# Interface changes in a nanobody directed at the RimM PRC barrel

The target was the PRC barrel domain of ribosome maturation factor RimM from *Rhizorhabdus wittichii*. Its site combined a largely nonpolar surface (Val7, Ile10, Gly11, Pro13 and the strand from Pro20 to Ala25) with a charged segment in which Glu39, Lys40, Asp42 and Arg45 flank Pro41.

Target sequence: PGEYYHVDLIGLPCLVDGAPVGVAAMVEDFGAGDVLEIEKPDGKRFMVPVAKAVTIEPDRLLIDPEFV

Starting nanobody: QVQLQESGGGLVQAGGSLRLSCTTSGFVSSIVRISWFRQAPGEEREFVGAIIIGVDSTYYADSVKGRFTISRDNAKNTFYLQMNSLKTEDTAVYYCAARSRVRLPDGRLTLEEYWGQGTQVTVSS

In silico complex, binder last:
């Protein structure tokens, strides 16, 4: 579950309130659950907790604006 | 892998316009973002703009916003940078880069970055 889950997310566009903000670059469990690292168009990255902030759709990731 | 080739650079007077092309080949379906960067002599490479593939959302650095526009022609696997109202400060080598999904030997997916060789844009006063 976790390994398959991580592989499927990489490269998907990430949207906040319908507006794309970046692409999924990495998913990692640092001990407190999965964290998604999002890469912005300029190459800089930020992180959100997957369980609390991310809704997974087949072709995109929806990000809770409270965590951005 | 992904290959990129820029073209369309040249000499142009300030106030003029120029359109750069970035033709992609190879595993083009793996591309998730196309970006434009530029570098003047003695300066660090500077982000110009990007397009996120699939959602086709474009982004620009403040220094070029309103003057530069990124577009694409899917049939030709080509991305364009339309540069209007050019200034001498826009003089630089312009590069396109692709951020692509790559499957590693162990089966994991990662993002890799591929660069073109660059095209010179010179804006004279």

All structures and outcomes were computed, and no affinity measurement supports them. Each mutant was compared with the reference, meaning the best design up to that point. Residues are numbered sequentially along each chain, not by an antibody scheme, and all changes were in the nanobody.

## R101I

Arg101 in CDR3, which lay against target Gly11, was replaced by isoleucine. The mutant came out far behind the starting design in the prediction. It could not be placed reliably on the target; a short, branched side chain may have lacked the reach or polarity of arginine.

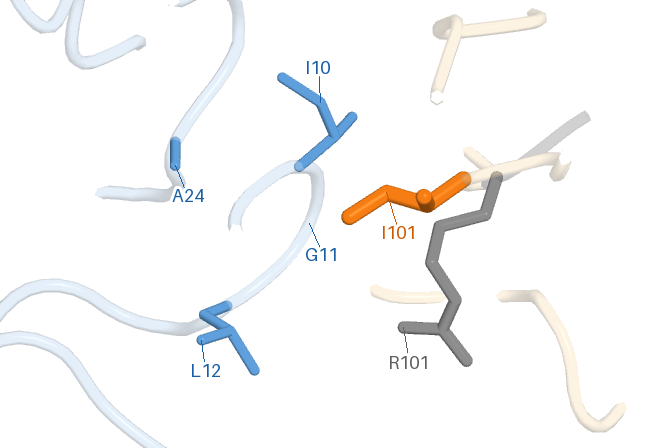
R101I laid onto the reference pose, with the old side chain gray, the new one orange, and target Ile10, Gly11, Leu12 and Ala24 blue. Only one of the repeated predictions is pictured each time, with dashes for its possible hydrogen bonds; the discussion ignores those that don't recur across predictions.

## Y59K

Lysine replaced CDR2 Tyr59, which hydrogen-bonded to the backbone of target Pro20 and rested on Pro41. The change was predicted to diminish binding. Lys59 still met Pro41, but the hydrogen bond and aromatic ring were gone, which probably explains the decline.

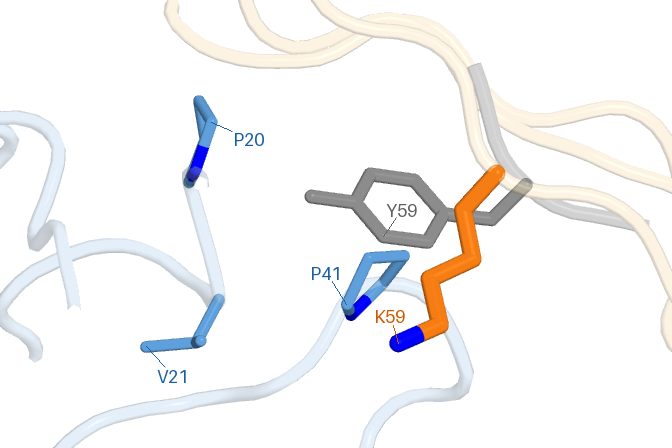
Y59K beside target Pro20, Val21 and Pro41.

## Y59L

The same tyrosine, spanning target Pro20 and Pro41, was changed to leucine. This mutant was far inferior by the score and gave no dependable model of the complex. Hydrophobicity alone apparently could not substitute for tyrosine.

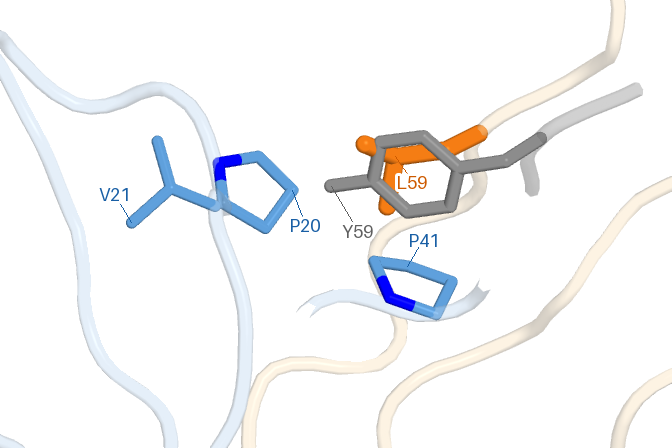
Y59L with target Pro20, Val21 and Pro41.

## G54A and T110I

CDR2 Gly54, which had no stable target contact, became alanine, while CDR3 Thr110, which grazed target Ile10, became isoleucine. The pair was predicted to boost binding, and this mutant became the reference. Ala54 now packed against target Pro13, whereas Ile110 remained peripheral. A methyl group meeting the proline ring was a plausible cause, although this mutant alone could not separate the changes.

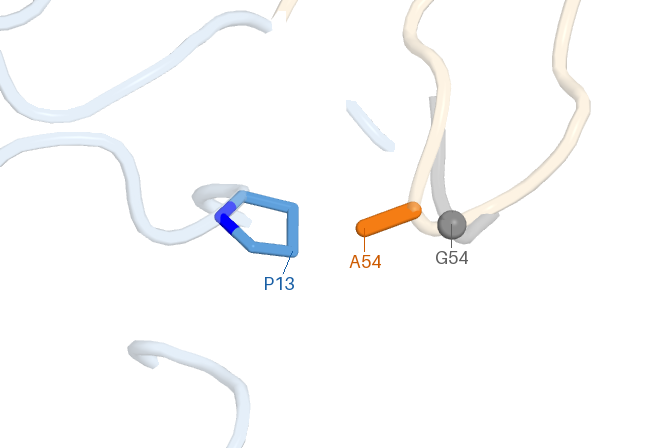
G54A beside target Pro13.

## Y59V

In the new reference, valine replaced Tyr59, the partner of target Pro20 and Pro41. The change was predicted to be very harmful. Val59 retained contact with Pro41, but its side chain cannot donate a hydrogen bond, again suggesting that the link to Pro20 mattered.

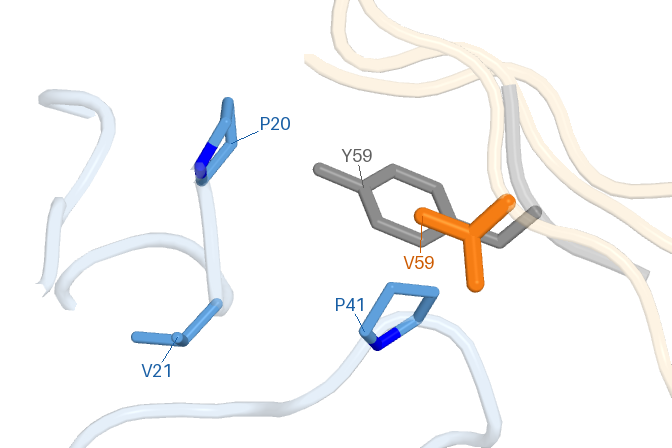
Y59V near target Pro20, Val21 and Pro41.

## I53T

Ile53 in CDR2, without a persistent target contact, was changed to threonine. The mutant came out about level in the prediction and was not kept. Thr53 did not engage the target either, consistent with a position outside the interface.

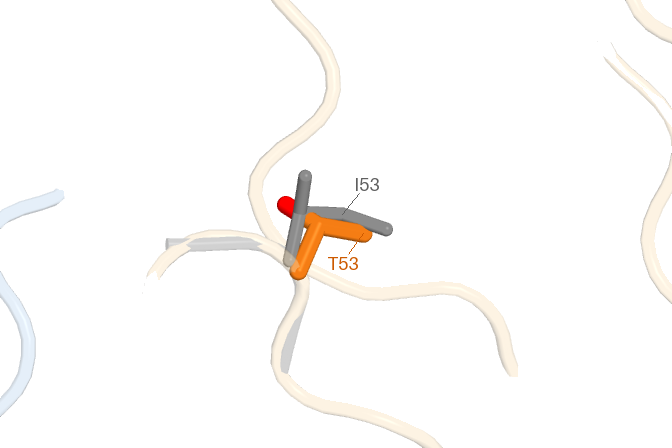
I53T, with no target residue close enough to be drawn.

## I34M and R101I

Methionine replaced CDR1 Ile34, which had no regular target partner, and isoleucine replaced Arg101, which in this reference touched target Gly11 and hydrogen-bonded to the Ile10 backbone. Predicted binding was greatly diminished. No reliable binding mode emerged, and the earlier result for R101I alone made that change the likelier cause.

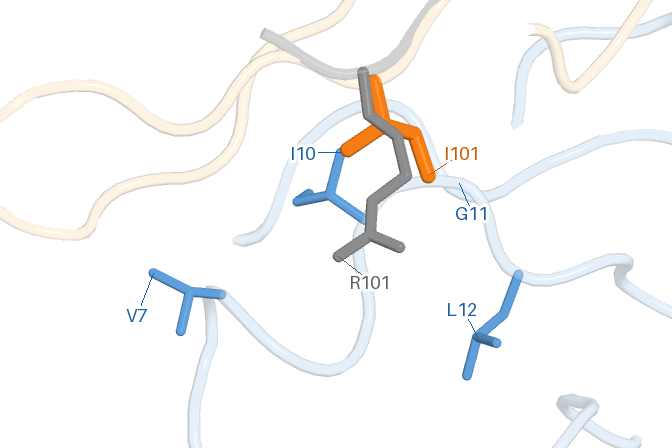
R101I laid onto the reference pose, with target Val7, Ile10, Gly11 and Leu12.

## Y59I and R99H

Tyr59, against target Pro20 and Pro41, became isoleucine. CDR3 Arg99, which formed a salt bridge with target Glu39 while lying near the like charge of Arg45, became histidine. By the score, the mutant was far inferior, and its placement was uncertain. Isoleucine cannot supply the hydrogen bond and histidine is mostly uncharged, so either change could have contributed.

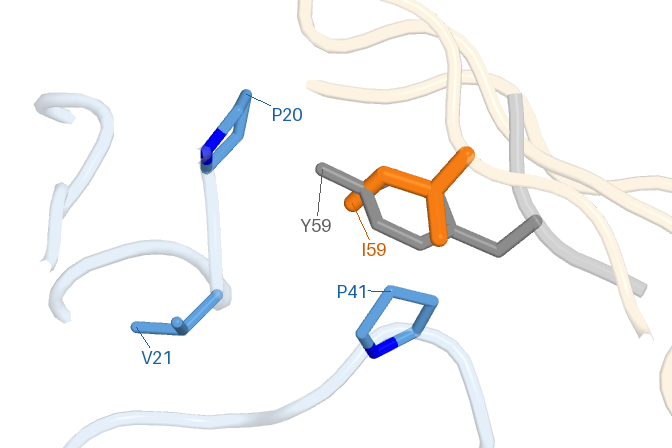
Y59I alongside target Pro20, Val21 and Pro41.

## G107V and L109V

Valine was introduced in CDR3 at both Gly107, which brushed target Val7, and Leu109, which lay on Val7 and Ile10. The pair was predicted to be harmless but offered no gain and was not retained. Both valines preserved those contacts, and binder Arg101 gained a hydrogen bond to the Val7 backbone. This nonpolar patch seemed to accept a smaller aliphatic residue at 109.

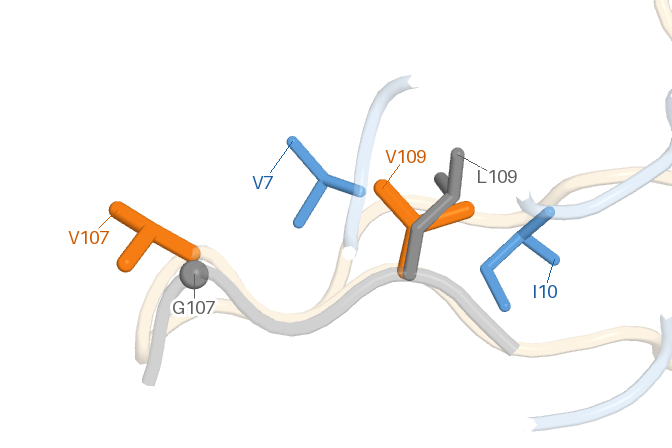
L109V and G107V with target Val7 and Ile10.

## V32L and R33H

In CDR1, leucine replaced Val32, which touched target Gly11. Histidine replaced Arg33, which formed a salt bridge with target Glu39, hydrogen-bonded to the Lys40 backbone and contacted Pro41. The prediction put this mutant far behind the reference.

Leu32 reached target Val23 as well as Gly11, while His33 exchanged all of arginine's partners for Val23. Binder Ser35 and Ile52 gained contacts with Pro41, and Arg101 lost its packing on Gly11. The interface may have shifted unfavorably, but neither change could be singled out.

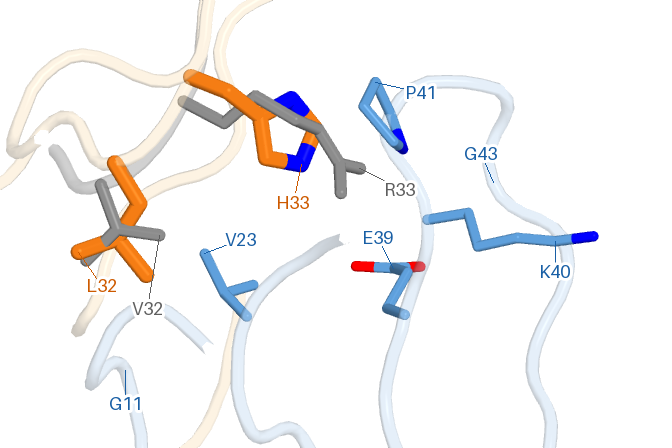
R33H and V32L among target Gly11, Val23, Glu39, Lys40 and Pro41.

## Y59W and R103S

Tyr59, bridging target Pro20 and Pro41, became tryptophan, and CDR3 Arg103, marginally in contact with target Val7, became serine. Together they were predicted to be very harmful. Trp59 contacted Pro20, Val21 and Pro41 without the backbone hydrogen bond, and Ser103 had no lasting contact. Given the other Tyr59 mutants, the missing bond was the likelier cause.

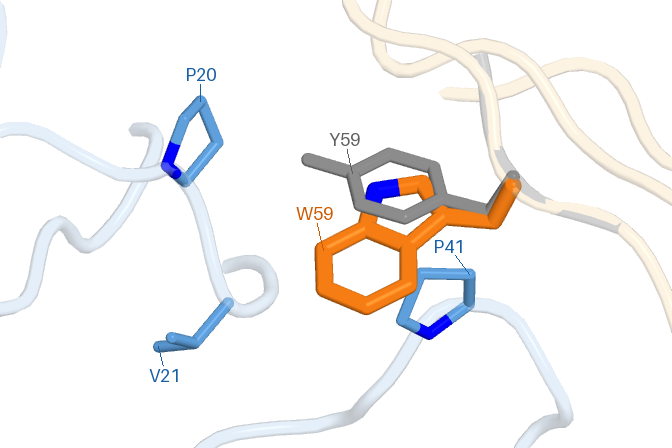
Y59W next to target Pro20, Val21 and Pro41.

## Y59V and L111I

Valine again replaced Tyr59 at target Pro20 and Pro41, while isoleucine replaced CDR3 Leu111, which sat against target Ile10 and Ala25. The mutant fell far behind in the prediction, with no trustworthy bound arrangement. Because Y59V alone had caused a large decline, the effect of L111I remained unknown.

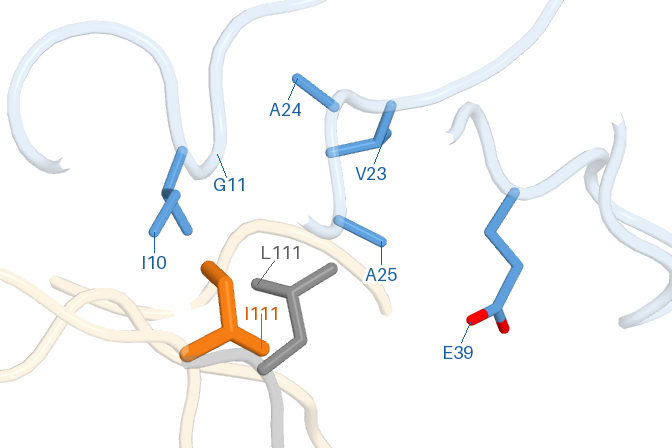
L111I with nearby target residues, including Ile10 and Ala25.

## R33L

Arg33, which engaged target Glu39, the Lys40 backbone and Pro41, was changed to leucine. The mutant was superior by the score and became the reference. Leu33 kept only the packing against Pro41, and binder Arg101 lost its hydrogen bond to target Ile10.

These contacts did not explain the gain. Possibly leucine suited the proline ring while avoiding the cost of partly burying a charge, with binder Arg99 still available to pair with Glu39.

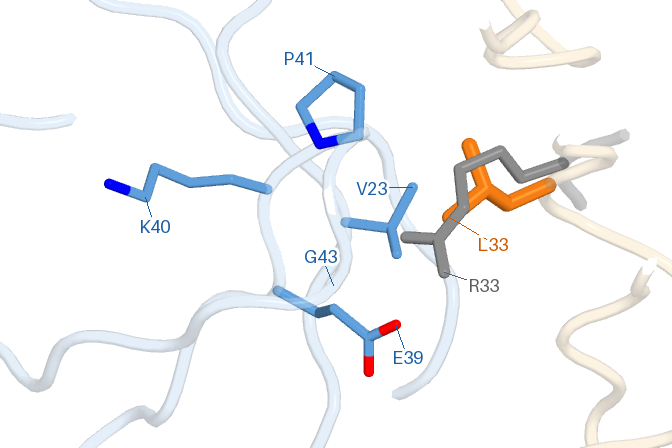
R33L among target Val23, Glu39, Lys40, Pro41 and Gly43.

## I110T

Ile110, at the fringe of target Ile10 and Ala25, was returned to threonine. Predicted binding was essentially unchanged, so the reference kept isoleucine. Thr110 made the same glancing contacts, and binder Arg101 regained its hydrogen bond to Ile10. The reversion pointed to G54A as the source of the earlier paired gain.

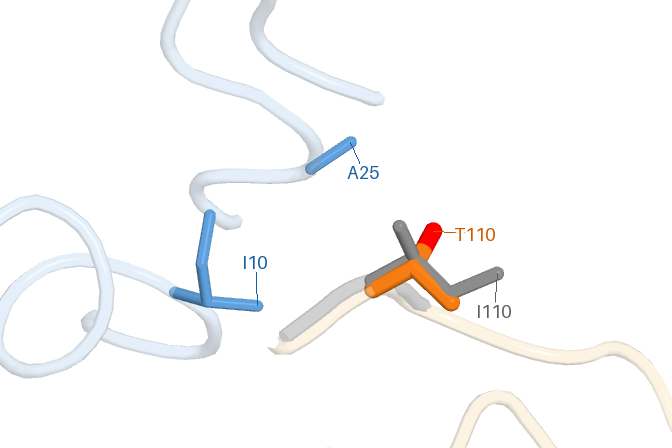
I110T beside target Ile10 and Ala25.

## I34M

Ile34, which did not consistently touch the target, was changed to methionine on its own. This was predicted to be harmless, without benefit, and was not carried forward. Met34 also stayed off the target, although neighboring Ser35 gained a hydrogen bond to the backbone of target Pro41. The result further implicated R101I in the earlier double mutant.

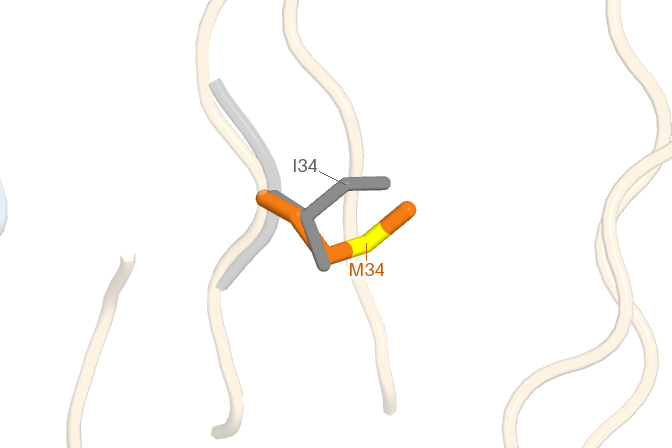
I34M, with no target residue near enough to show.

## R103G and R108N

In CDR3, glycine replaced Arg103, now without a stable target contact, and asparagine replaced Arg108, which skimmed target Val7. The mutant was comparable by the score, and the reference stood. Gly103 remained uninvolved, Asn108 stayed marginal, and binder Arg101 hydrogen-bonded to the backbone of target Ile10. Neither of the removed charges appeared important.

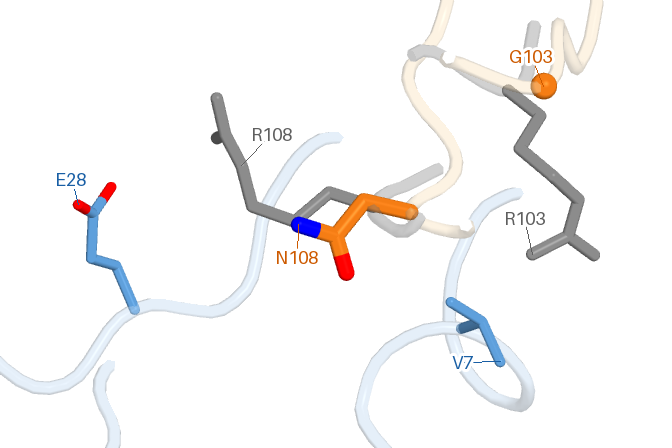
R108N and R103G with target Val7 and Glu28.

## The resulting design and its interface

The best design carried R33L, G54A and T110I. It came out far ahead of the starting nanobody in the prediction, and its interface was modelled with confidence.

Final sequence: QVQLQESGGGLVQAGGSLRLSCTTSGFVSSIVLISWFRQAPGEEREFVGAIIIAVDSTYYADSVKGRFTISRDNAKNTFYLQMNSLKTEDTAVYYCAARSRVRLPDGRLILEEYWGQGTQVTVSS

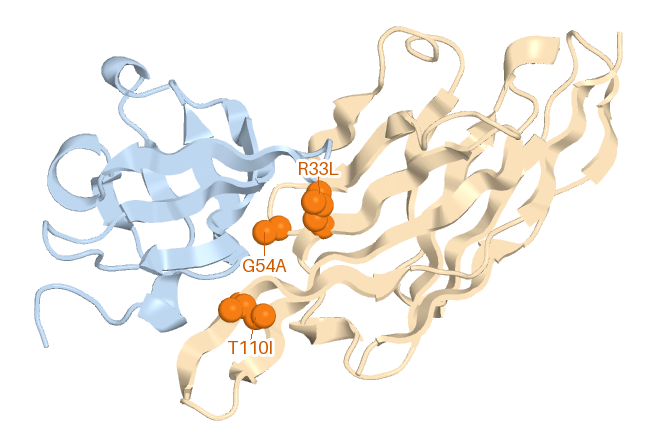
The final complex, with the target pale blue, the binder pale orange, and side chains that differ from the start as orange spheres.

The predictions favored nonpolar packing around the target's prolines: binder Leu33, Phe47 and Ala50 at Pro41, Ala54 at Pro13, and Val55 at Pro13 and Pro20. The clearest preference was for tyrosine at 59, the only residue tried there that both contacted Pro41 and hydrogen-bonded to the Pro20 backbone. In CDR3, they favored arginine over isoleucine at 101, near target Ile10 and Gly11. The best model also placed aliphatic residues at 109 and 111 over target Val7, Ile10 and Ala25, and paired Arg99 with target Glu39, although none of these positions was changed alone.

The changes tried at binder positions 34, 53, 107, 108 and 110 appeared tolerated, as did glycine at 103 and valine at 109. The predictions argued against replacing Tyr59, putting isoleucine at 101, or combining Leu32 with His33.